# A nanobody against restriction endonuclease subunit S

The binder covers a largely helical surface of restriction endonuclease subunit S from Lactobacillales, where a hydrophobic patch lies among charged side chains. All structures and effects on binding here are computed, reflecting a prediction model's assessment of the interface rather than measurement.

Target: MLYNNIIGTSDTQTEILNSIADIVMGQSPKSDTYNTSALGLPLLNGAADFRGTIAPTKWTSDSKKIVNSGSYIFGVRATIGLTTKVFDTYAIGRGTGSATAIRPYFDEFLYFVLEDLFDFYSKSASGTVYVNLSKKDFESYKFKLPDRDQIKKYHYAAKPIMELVHSKNDEITSLQTLRDILLPKLMSGEFSVSSYTTK

Starting nanobody: QLQLVESGGGLVQPGGSLRLSCEASGFTFEPLGDAWYRQAPGKQRELVAFILTDGLAVYADSVKGRFTISRDNAKNTVYLQMNSLRPEDTAIYYCAKLVPDDDPDGRYYWGKGTPVTVSS

Predicted starting complex, target first:
Amino acid sequence: MLYNNIIGTSDTQTEILNSIADIVMGQSPKSDTYNTSALGLPLLNGAADFRGTIAPTKWTSDSKKIVNSGSYIFGVRATIGLTTKVFDTYAIGRGTGSATAIRPYFDEFLYFVLEDLFDFYSKSASGTVYVNLSKKDFESYKFKLPDRDQIKKYHYAAKPIMELVHSKNDEITSLQTLRDILLPKLMSGEFSVSSYTTK
Amino acid sequence: QLQLVESGGGLVQPGGSLRLSCEASGFTFEPLGDAWYRQAPGKQRELVAFILTDGLAVYADSVKGRFTISRDNAKNTVYLQMNSLRPEDTAIYYCAKLVPDDDPDGRYYWGKGTPVTVSS
């Protein structure tokens, strides 16, 4: 909502999510490959495994889809969203998707586009309580791409701000806070303050 | 020659106030923002406050409501107003400027630091 309302202050182009991110939909390993002895890869089957913190309860010896450090993960069944970043390698099951930025400087902006996507789908399903998202729902999602210079400034400004708002065990909250601080600046085409007063 | 010079540190009693200044000179490029970091003895350096060039300011939870970062663009000076000081605020305070370059993390330029001691 805020994203669309602000973009009209600069020249922008409509892009699809597939142009800035590689999307992976998880695939649950066979249950007979699961264990609780930390053998193989830790498994993130759905959002319940990363609500608040990344806390897998099972491992698999035969992962089908994986996510590597630096990518976002999110729920795509039952619970939609809860976007967070991983800092290790995980197997991802059918309730989990991942997105990895494929263009320089886009990692932090990608988070915002993912949250915009989840907000859109949470509001567009009249009468549907549980939305299952497909790979197509992500890859064809359209958004307004801000000016390249603003994307680059967003990227650099995010680093110190994340340092200030960090919670080692609460990455979801930190990402949400970063979005709330920087989103108005990115959408306006400049980094302006809300109530900053100069002499 | 690029320089950042901090001043305004010193000894103060708990509950007191100090105002730190960081004057920049020799910069021929536009920085993205200004920061104050601090380092207590035996601890890692931590970011305390950050301000973007357009005045948006963000603070560490430990100082929120007590510290205010500000900038005077005409004097190329950034300030840290520190109120309601506590013994745990004792540290060497460093100013820094974030300057974007080809490095994805940007480049920091650092001052030499100014010591602050909060002690009864």

Numbering runs sequentially along each chain, without an antibody scheme. Initially, the binder's Leu47, Phe50 and Val58 cover the target's Pro160, Ile161 and Leu164. The binder's CDR2 loop also meets target Lys185, while CDR1 and CDR3 converge on target Tyr156. Each trial modifies the best design so far, the incumbent.

## CDR2 and CDR3 along the helices

Trial 1. When you put p.Leu52Glu + p.Val58Trp into the binder, predicted affinity falls. In CDR2, Leu52 rests against target Lys185, and Val58 against target Leu164 and Ile181. The variant cannot be placed reliably; either the added charge or the added bulk could be responsible.

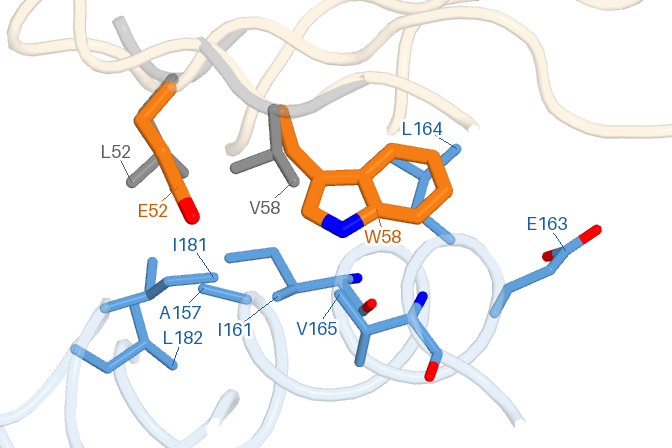
Mutations p.Leu52Glu + p.Val58Trp on the earlier pose near target Ile161, Leu164 and Ile181, with old side chains gray, new ones orange and target residues blue. Dashes in these pictures mark polar contacts in a single prediction; the text goes by what most predictions agree on, which may be fewer bonds.

Trial 2. Judged against the incumbent, p.Phe50Trp + p.Gly55Tyr confers diminished predicted binding. Binder Phe50 covers target Pro160 and Ile161, while Gly55 has no steady partner. Two larger side chains may crowd CDR2, although the new pose is uncertain.

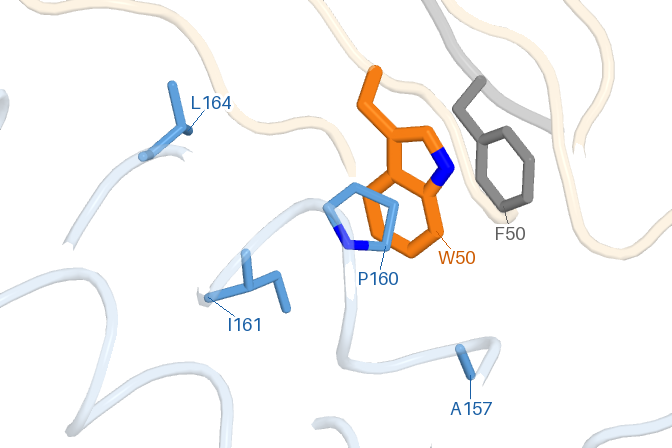
Mutation p.Phe50Trp beside target Pro160, Ile161 and Leu164.

Trial 3. The p.Leu52Asp + p.Pro104Asn variant's modelled binding falls far short of the incumbent's. It replaces the leucine against target Lys185 and the CDR3 proline whose backbone bonds to target His155, and no dependable pose emerges. Both acids tried at position 52 accompany losses, but neither is tested alone.

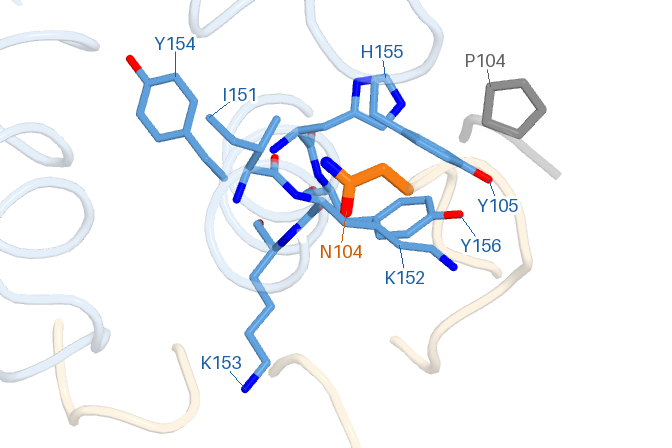
Mutation p.Pro104Asn on the earlier pose, near target His155 and Tyr156.

Trial 4. If p.Phe50Val + p.Pro100Phe goes ahead, the incumbent is expected to remain the better binder. Valine offers less surface to target Pro160 and Ile161, while phenylalanine replaces a CDR3 proline lying against target Tyr156. The new contacts are unresolved, and the two effects cannot be separated.

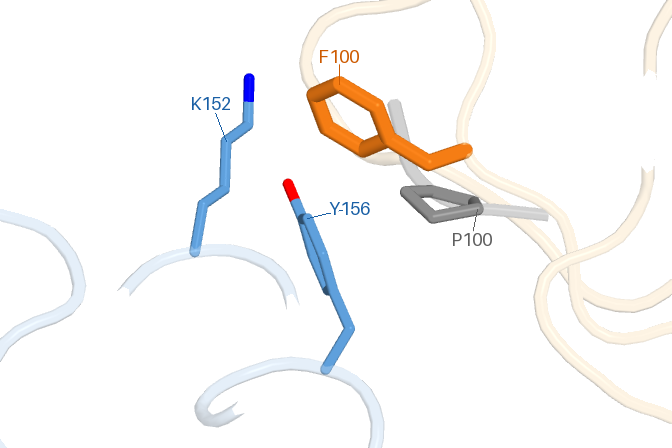
Mutation p.Pro100Phe on the earlier pose, near target Lys152 and Tyr156.

Trial 5. Putting p.Gly106Val into the binder lowers predicted affinity. This CDR3 glycine only grazes target Tyr156, yet its replacement leaves the pose uncertain. Perhaps the loop needs a backbone shape that branched valine resists.

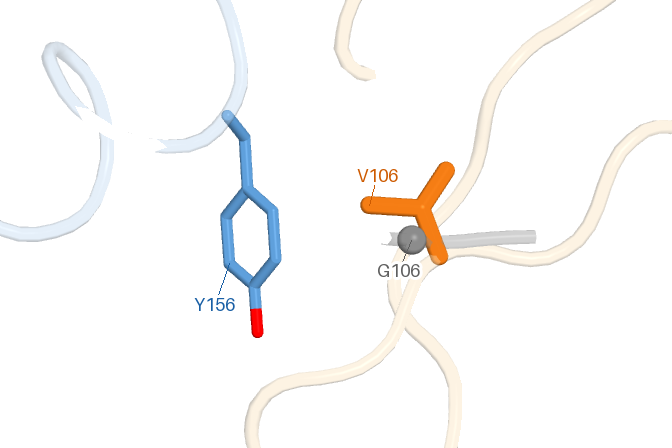
Mutation p.Gly106Val on the earlier pose, near target Tyr156.

Trial 6. Relative to the incumbent, p.Gly55Tyr + p.Leu56Val weakens computed binding. Binder Leu56 leans on target Lys185, and the variant has no clear placement. The shorter valine may matter, or CDR2 may prefer flexible glycine at position 55.

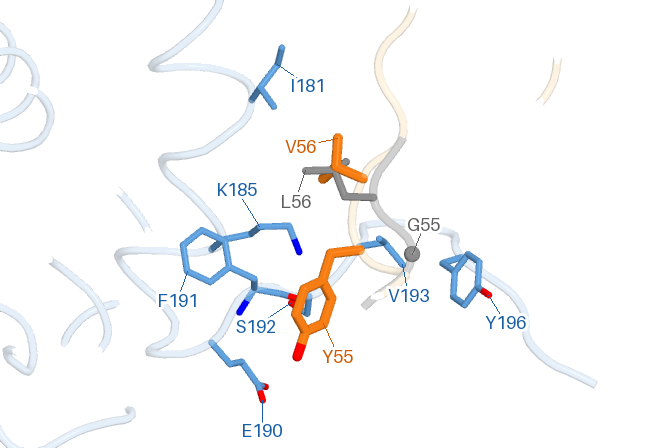
Mutations p.Gly55Tyr + p.Leu56Val on the earlier pose, near target Ile181, Lys185 and Phe191.

Trial 7. The p.Leu56Gly + p.Pro100Leu variant underperforms the incumbent in predicted binding. Glycine removes the side chain meeting target Lys185, and leucine replaces the rigid ring beside target Tyr156. Both loops might loosen, but there is no trustworthy pose to confirm this.

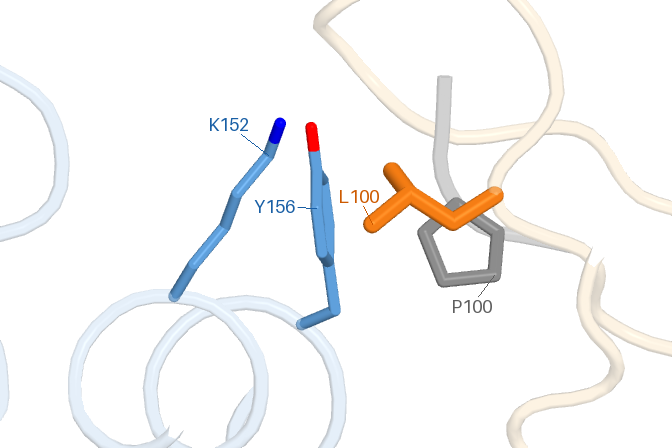
Mutation p.Pro100Leu on the earlier pose, near target Lys152 and Tyr156.

## The CDR1 edge

Trial 8. If p.Pro31Thr goes ahead, the incumbent is predicted to be outperformed. Binder Pro31 has no steady contact, whereas Thr31 hydrogen-bonds to the backbone of target Ser194 through both backbone and side chain. Threonine supplies an amide hydrogen and a hydroxyl that proline lacks, which plausibly explains the gain.

Elsewhere, binder Phe27 gains a backbone bond to target Tyr196 and binder Arg71 bonds to target Ser194, while binder Tyr37 loses its bond to target Glu163. The mutation is carried forward.

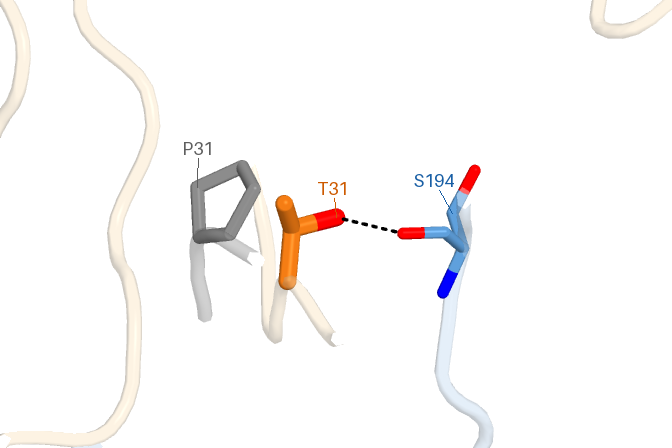
Mutation p.Pro31Thr beside target Ser194.

## The hydrophobic patch and its flanks

Trial 9. When you put p.Val58Leu into the binder, predicted affinity drops sharply. Binder Val58 now sits against target Ile161 and Leu164. Leucine is also hydrophobic but yields no reliable pose, suggesting that shape matters here.

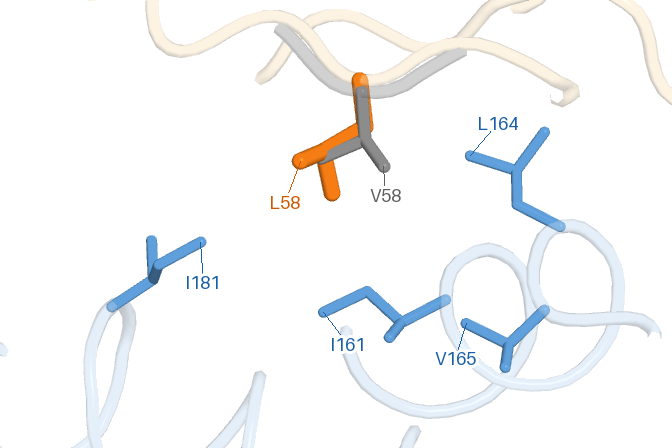
Mutation p.Val58Leu among target Ile161, Leu164, Val165 and Ile181.

Trial 10. Judged against the incumbent, p.Val58Ala + p.Pro104Gly confers greatly diminished modelled binding. Alanine offers less to target Ile161 and Leu164, and glycine may slacken the backbone that bonds to target His155. The resulting arrangement is unclear.

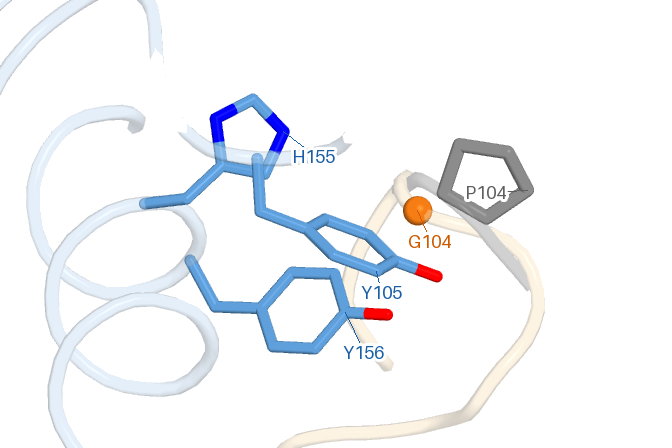
Mutation p.Pro104Gly near target Tyr105, His155 and Tyr156.

Trial 11. The p.Val58Ala variant's predicted binding lags far behind the incumbent's. This mutation alone therefore suffices for a large loss, again without a settled pose. With both larger and smaller replacements disfavored, valine appears to fit target Ile161 and Leu164 closely.

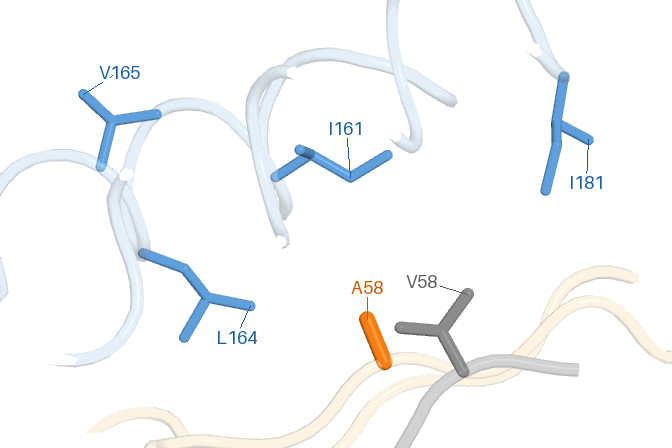
Mutation p.Val58Ala among target Ile161, Leu164, Val165 and Ile181.

Trial 12. If p.Thr28Ile is made, the incumbent is expected to stay the stronger binder. Either CDR1 residue merely brushes target Ser195 and Tyr196, so the cost may be indirect. Binder Phe27 loses its backbone bond to target Tyr196 and binder Phe50 leaves target Ile161, although binder Tyr37 regains target Glu163.

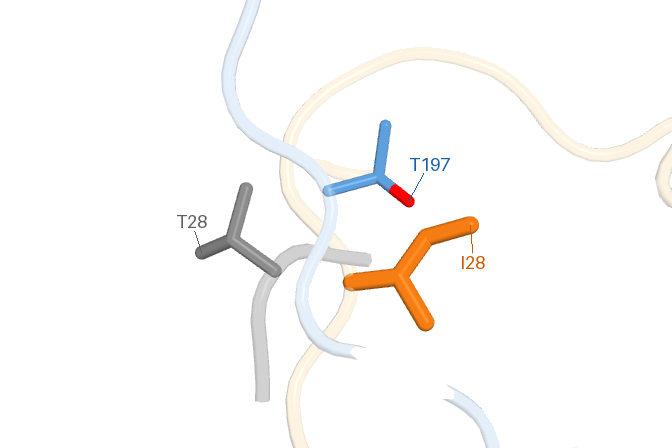
Mutation p.Thr28Ile near target Thr197, with the old binder laid onto the new pose.

Trial 13. With p.Phe50Ile + p.Asp102Leu in the binder, computed affinity falls. Ile50 still covers target Pro160 and Ile161 and adds Leu164. In CDR3, however, Asp102's salt bridge to target Lys152 and backbone bond to target Tyr105 give way to a glancing contact with Tyr156. Losing the charge pair may contribute, though binder Phe27, Leu47 and Arg71 also lose contacts.

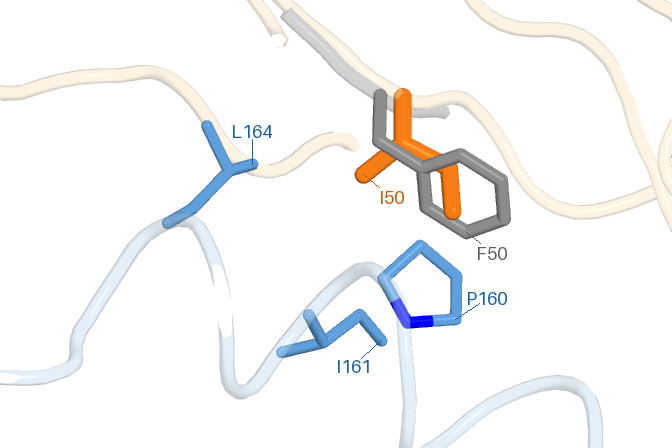
Mutation p.Phe50Ile beside target Pro160, Ile161 and Leu164.

## CDR3 and the rim of the site

Trial 14. Compared with the incumbent, p.Pro100Phe + p.Asp105Glu confers improved predicted binding. Where Pro100 meets only target Tyr156, Phe100 also reaches Asp149, Lys152, Lys153 and Val193; an aromatic ring can lie along the nonpolar stems of lysines. Binder Glu105 keeps the salt bridge to target Lys159 and adds a backbone hydrogen bond to it. Binder Pro104 gains packing against target Tyr105, while binder Phe27 loses its backbone bond.

Both mutations are kept, and neither earns sole credit. Phe100 also appears in trial 4, hinting that the loss there comes from Val50 or the different background.

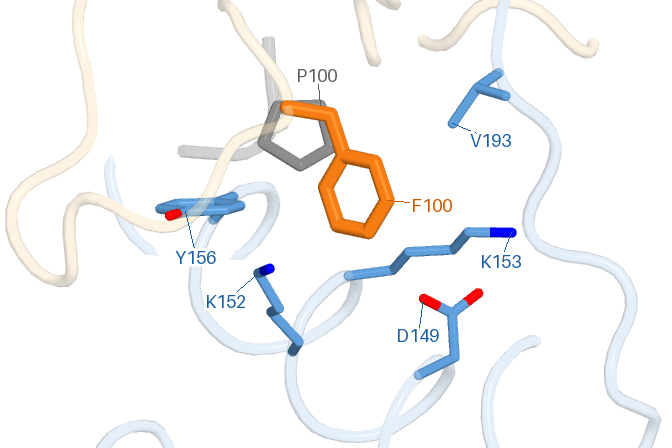
Mutation p.Pro100Phe among target Asp149, Lys152, Lys153, Tyr156 and Val193.

Trial 15. The p.Leu56Ile + p.Pro104Ser variant outperforms the incumbent in modelled binding. Position 56 gives up target Lys185 and only skims Ile181. Position 104 exchanges target Tyr105 and His155 for a hydrogen bond to Asp149, a natural partner for serine's hydroxyl, and a backbone bond to Lys152.

The pose also shifts. Binder Glu30 leaves target Val193 for a salt bridge with Lys153, binder Leu32 moves from target Tyr156 to Phe191, and binder Thr31 loses its backbone pairing with target Ser194. The gain may reflect this whole rearrangement, and both mutations are carried forward.

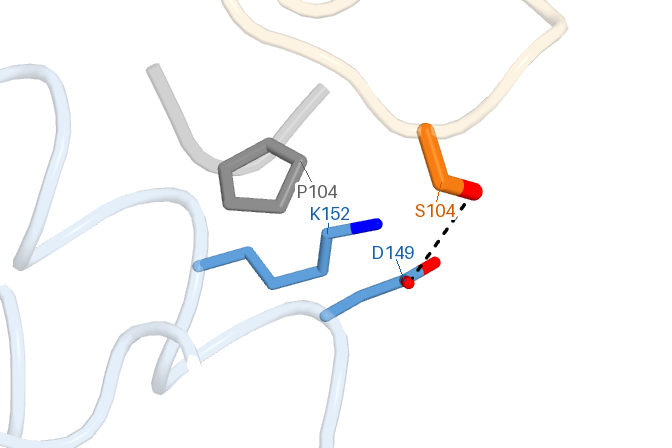
Mutation p.Pro104Ser near target Asp149 and Lys152, with the old binder laid onto the new pose.

Trial 16. If p.Phe27Tyr + p.Phe50Tyr goes ahead, the incumbent is predicted to remain the better binder. Position 27 stays peripheral, near target Thr197. Tyr50 retains its packing and bonds to the backbone of target Ala157; binder Leu52 loses target Ile161, and binder Phe100 gains target Tyr156. Burying a hydroxyl may cost more than its bond repays, though neither mutation is isolated.

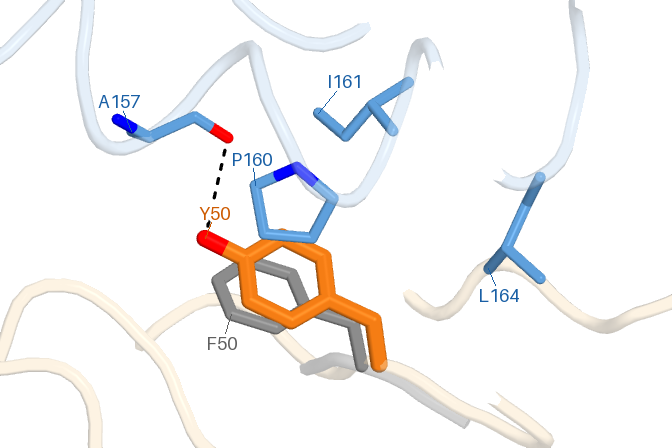
Mutation p.Phe50Tyr beside target Ala157, Pro160 and Ile161.

Trial 17. When you introduce p.Leu32Glu + p.Phe100Lys, predicted affinity falls steeply. Binder Leu32 lies against target Lys153 and Phe191, and binder Phe100 against target Asp149, Lys152 and Lys153. No convincing pose survives, plausibly because charged groups substitute poorly for this nonpolar packing.

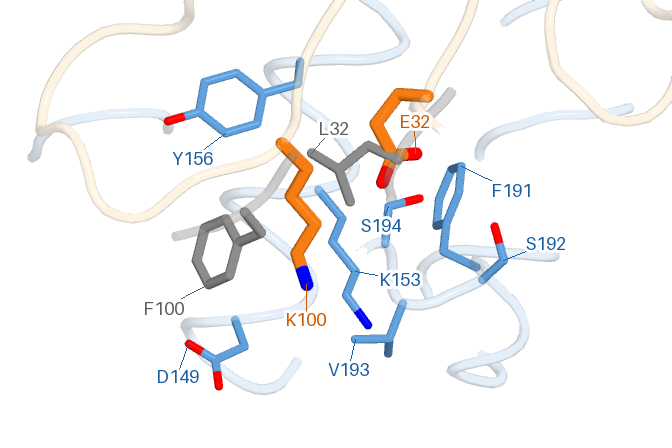
Mutations p.Leu32Glu + p.Phe100Lys near target Asp149, Lys153 and Phe191.

Trial 18. Judged against the incumbent, p.Tyr59Trp + p.Glu105Ser leaves predicted binding about the same. Either ring at position 59 scarcely reaches target Leu164. Serine forfeits Glu105's hydrogen bonds to target Tyr105 and Tyr156 and its salt bridge to Lys152. Binder Phe100 gains target Tyr156, while binder residues 52 to 54 lose some packing. The contacts do not readily explain the tie, and the incumbent stays.

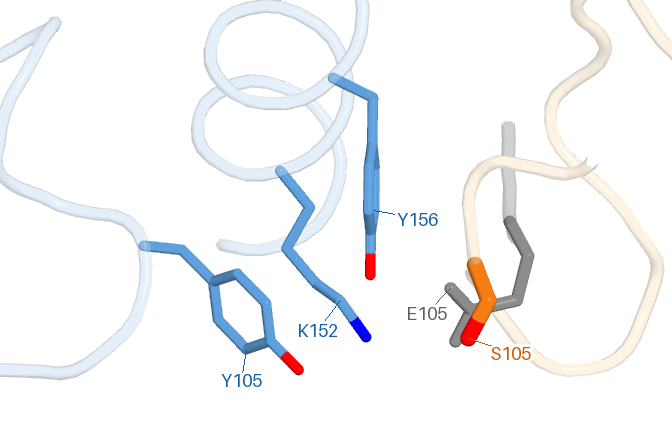
Mutation p.Glu105Ser near target Tyr105, Lys152 and Tyr156.

## The whole interface

The best design comes from trial 15 and carries p.Pro31Thr + p.Leu56Ile + p.Pro100Phe + p.Pro104Ser + p.Asp105Glu. Its interface is confidently modelled, and its predicted binding is far better than the starting nanobody's.

Final sequence: QLQLVESGGGLVQPGGSLRLSCEASGFTFETLGDAWYRQAPGKQRELVAFILTDGIAVYADSVKGRFTISRDNAKNTVYLQMNSLRPEDTAIYYCAKLVFDDDSEGRYYWGKGTPVTVSS

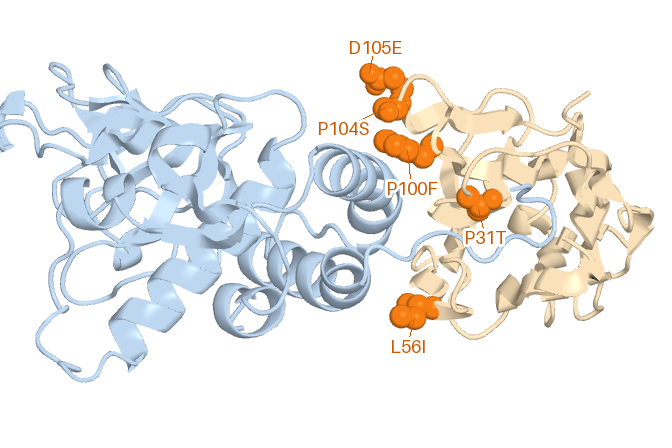
The final complex, with the target pale blue, the binder pale orange and side chains that differ from the start as orange spheres.

The predictions favor a hydrophobic center, with binder Leu47, Phe50, Leu52 and Val58 covering target Pro160, Ile161, Leu164 and Leu182. The evidence is clearest for valine at position 58. Nonpolar Leu32 and aromatic Phe100 extend the binder's packing to target Phe191 and the helix around Lys153.

At the rim, they favor complementary polar groups. Binder Glu30 and Asp54 pair with target Lys153 and Lys185, while binder Thr53 and Ser104 bond to the target's Phe191 backbone and Asp149. Threonine at binder position 31 helps when introduced, although its contacts later change, and binder Glu105 appears replaceable.

They argue against resizing binder Val58, or putting valine at 106 or isoleucine at 28. On the weaker evidence of paired mutations, they also discourage replacing Phe50, Gly55 or Asp102, and placing charge at binder positions 32, 52 or 100.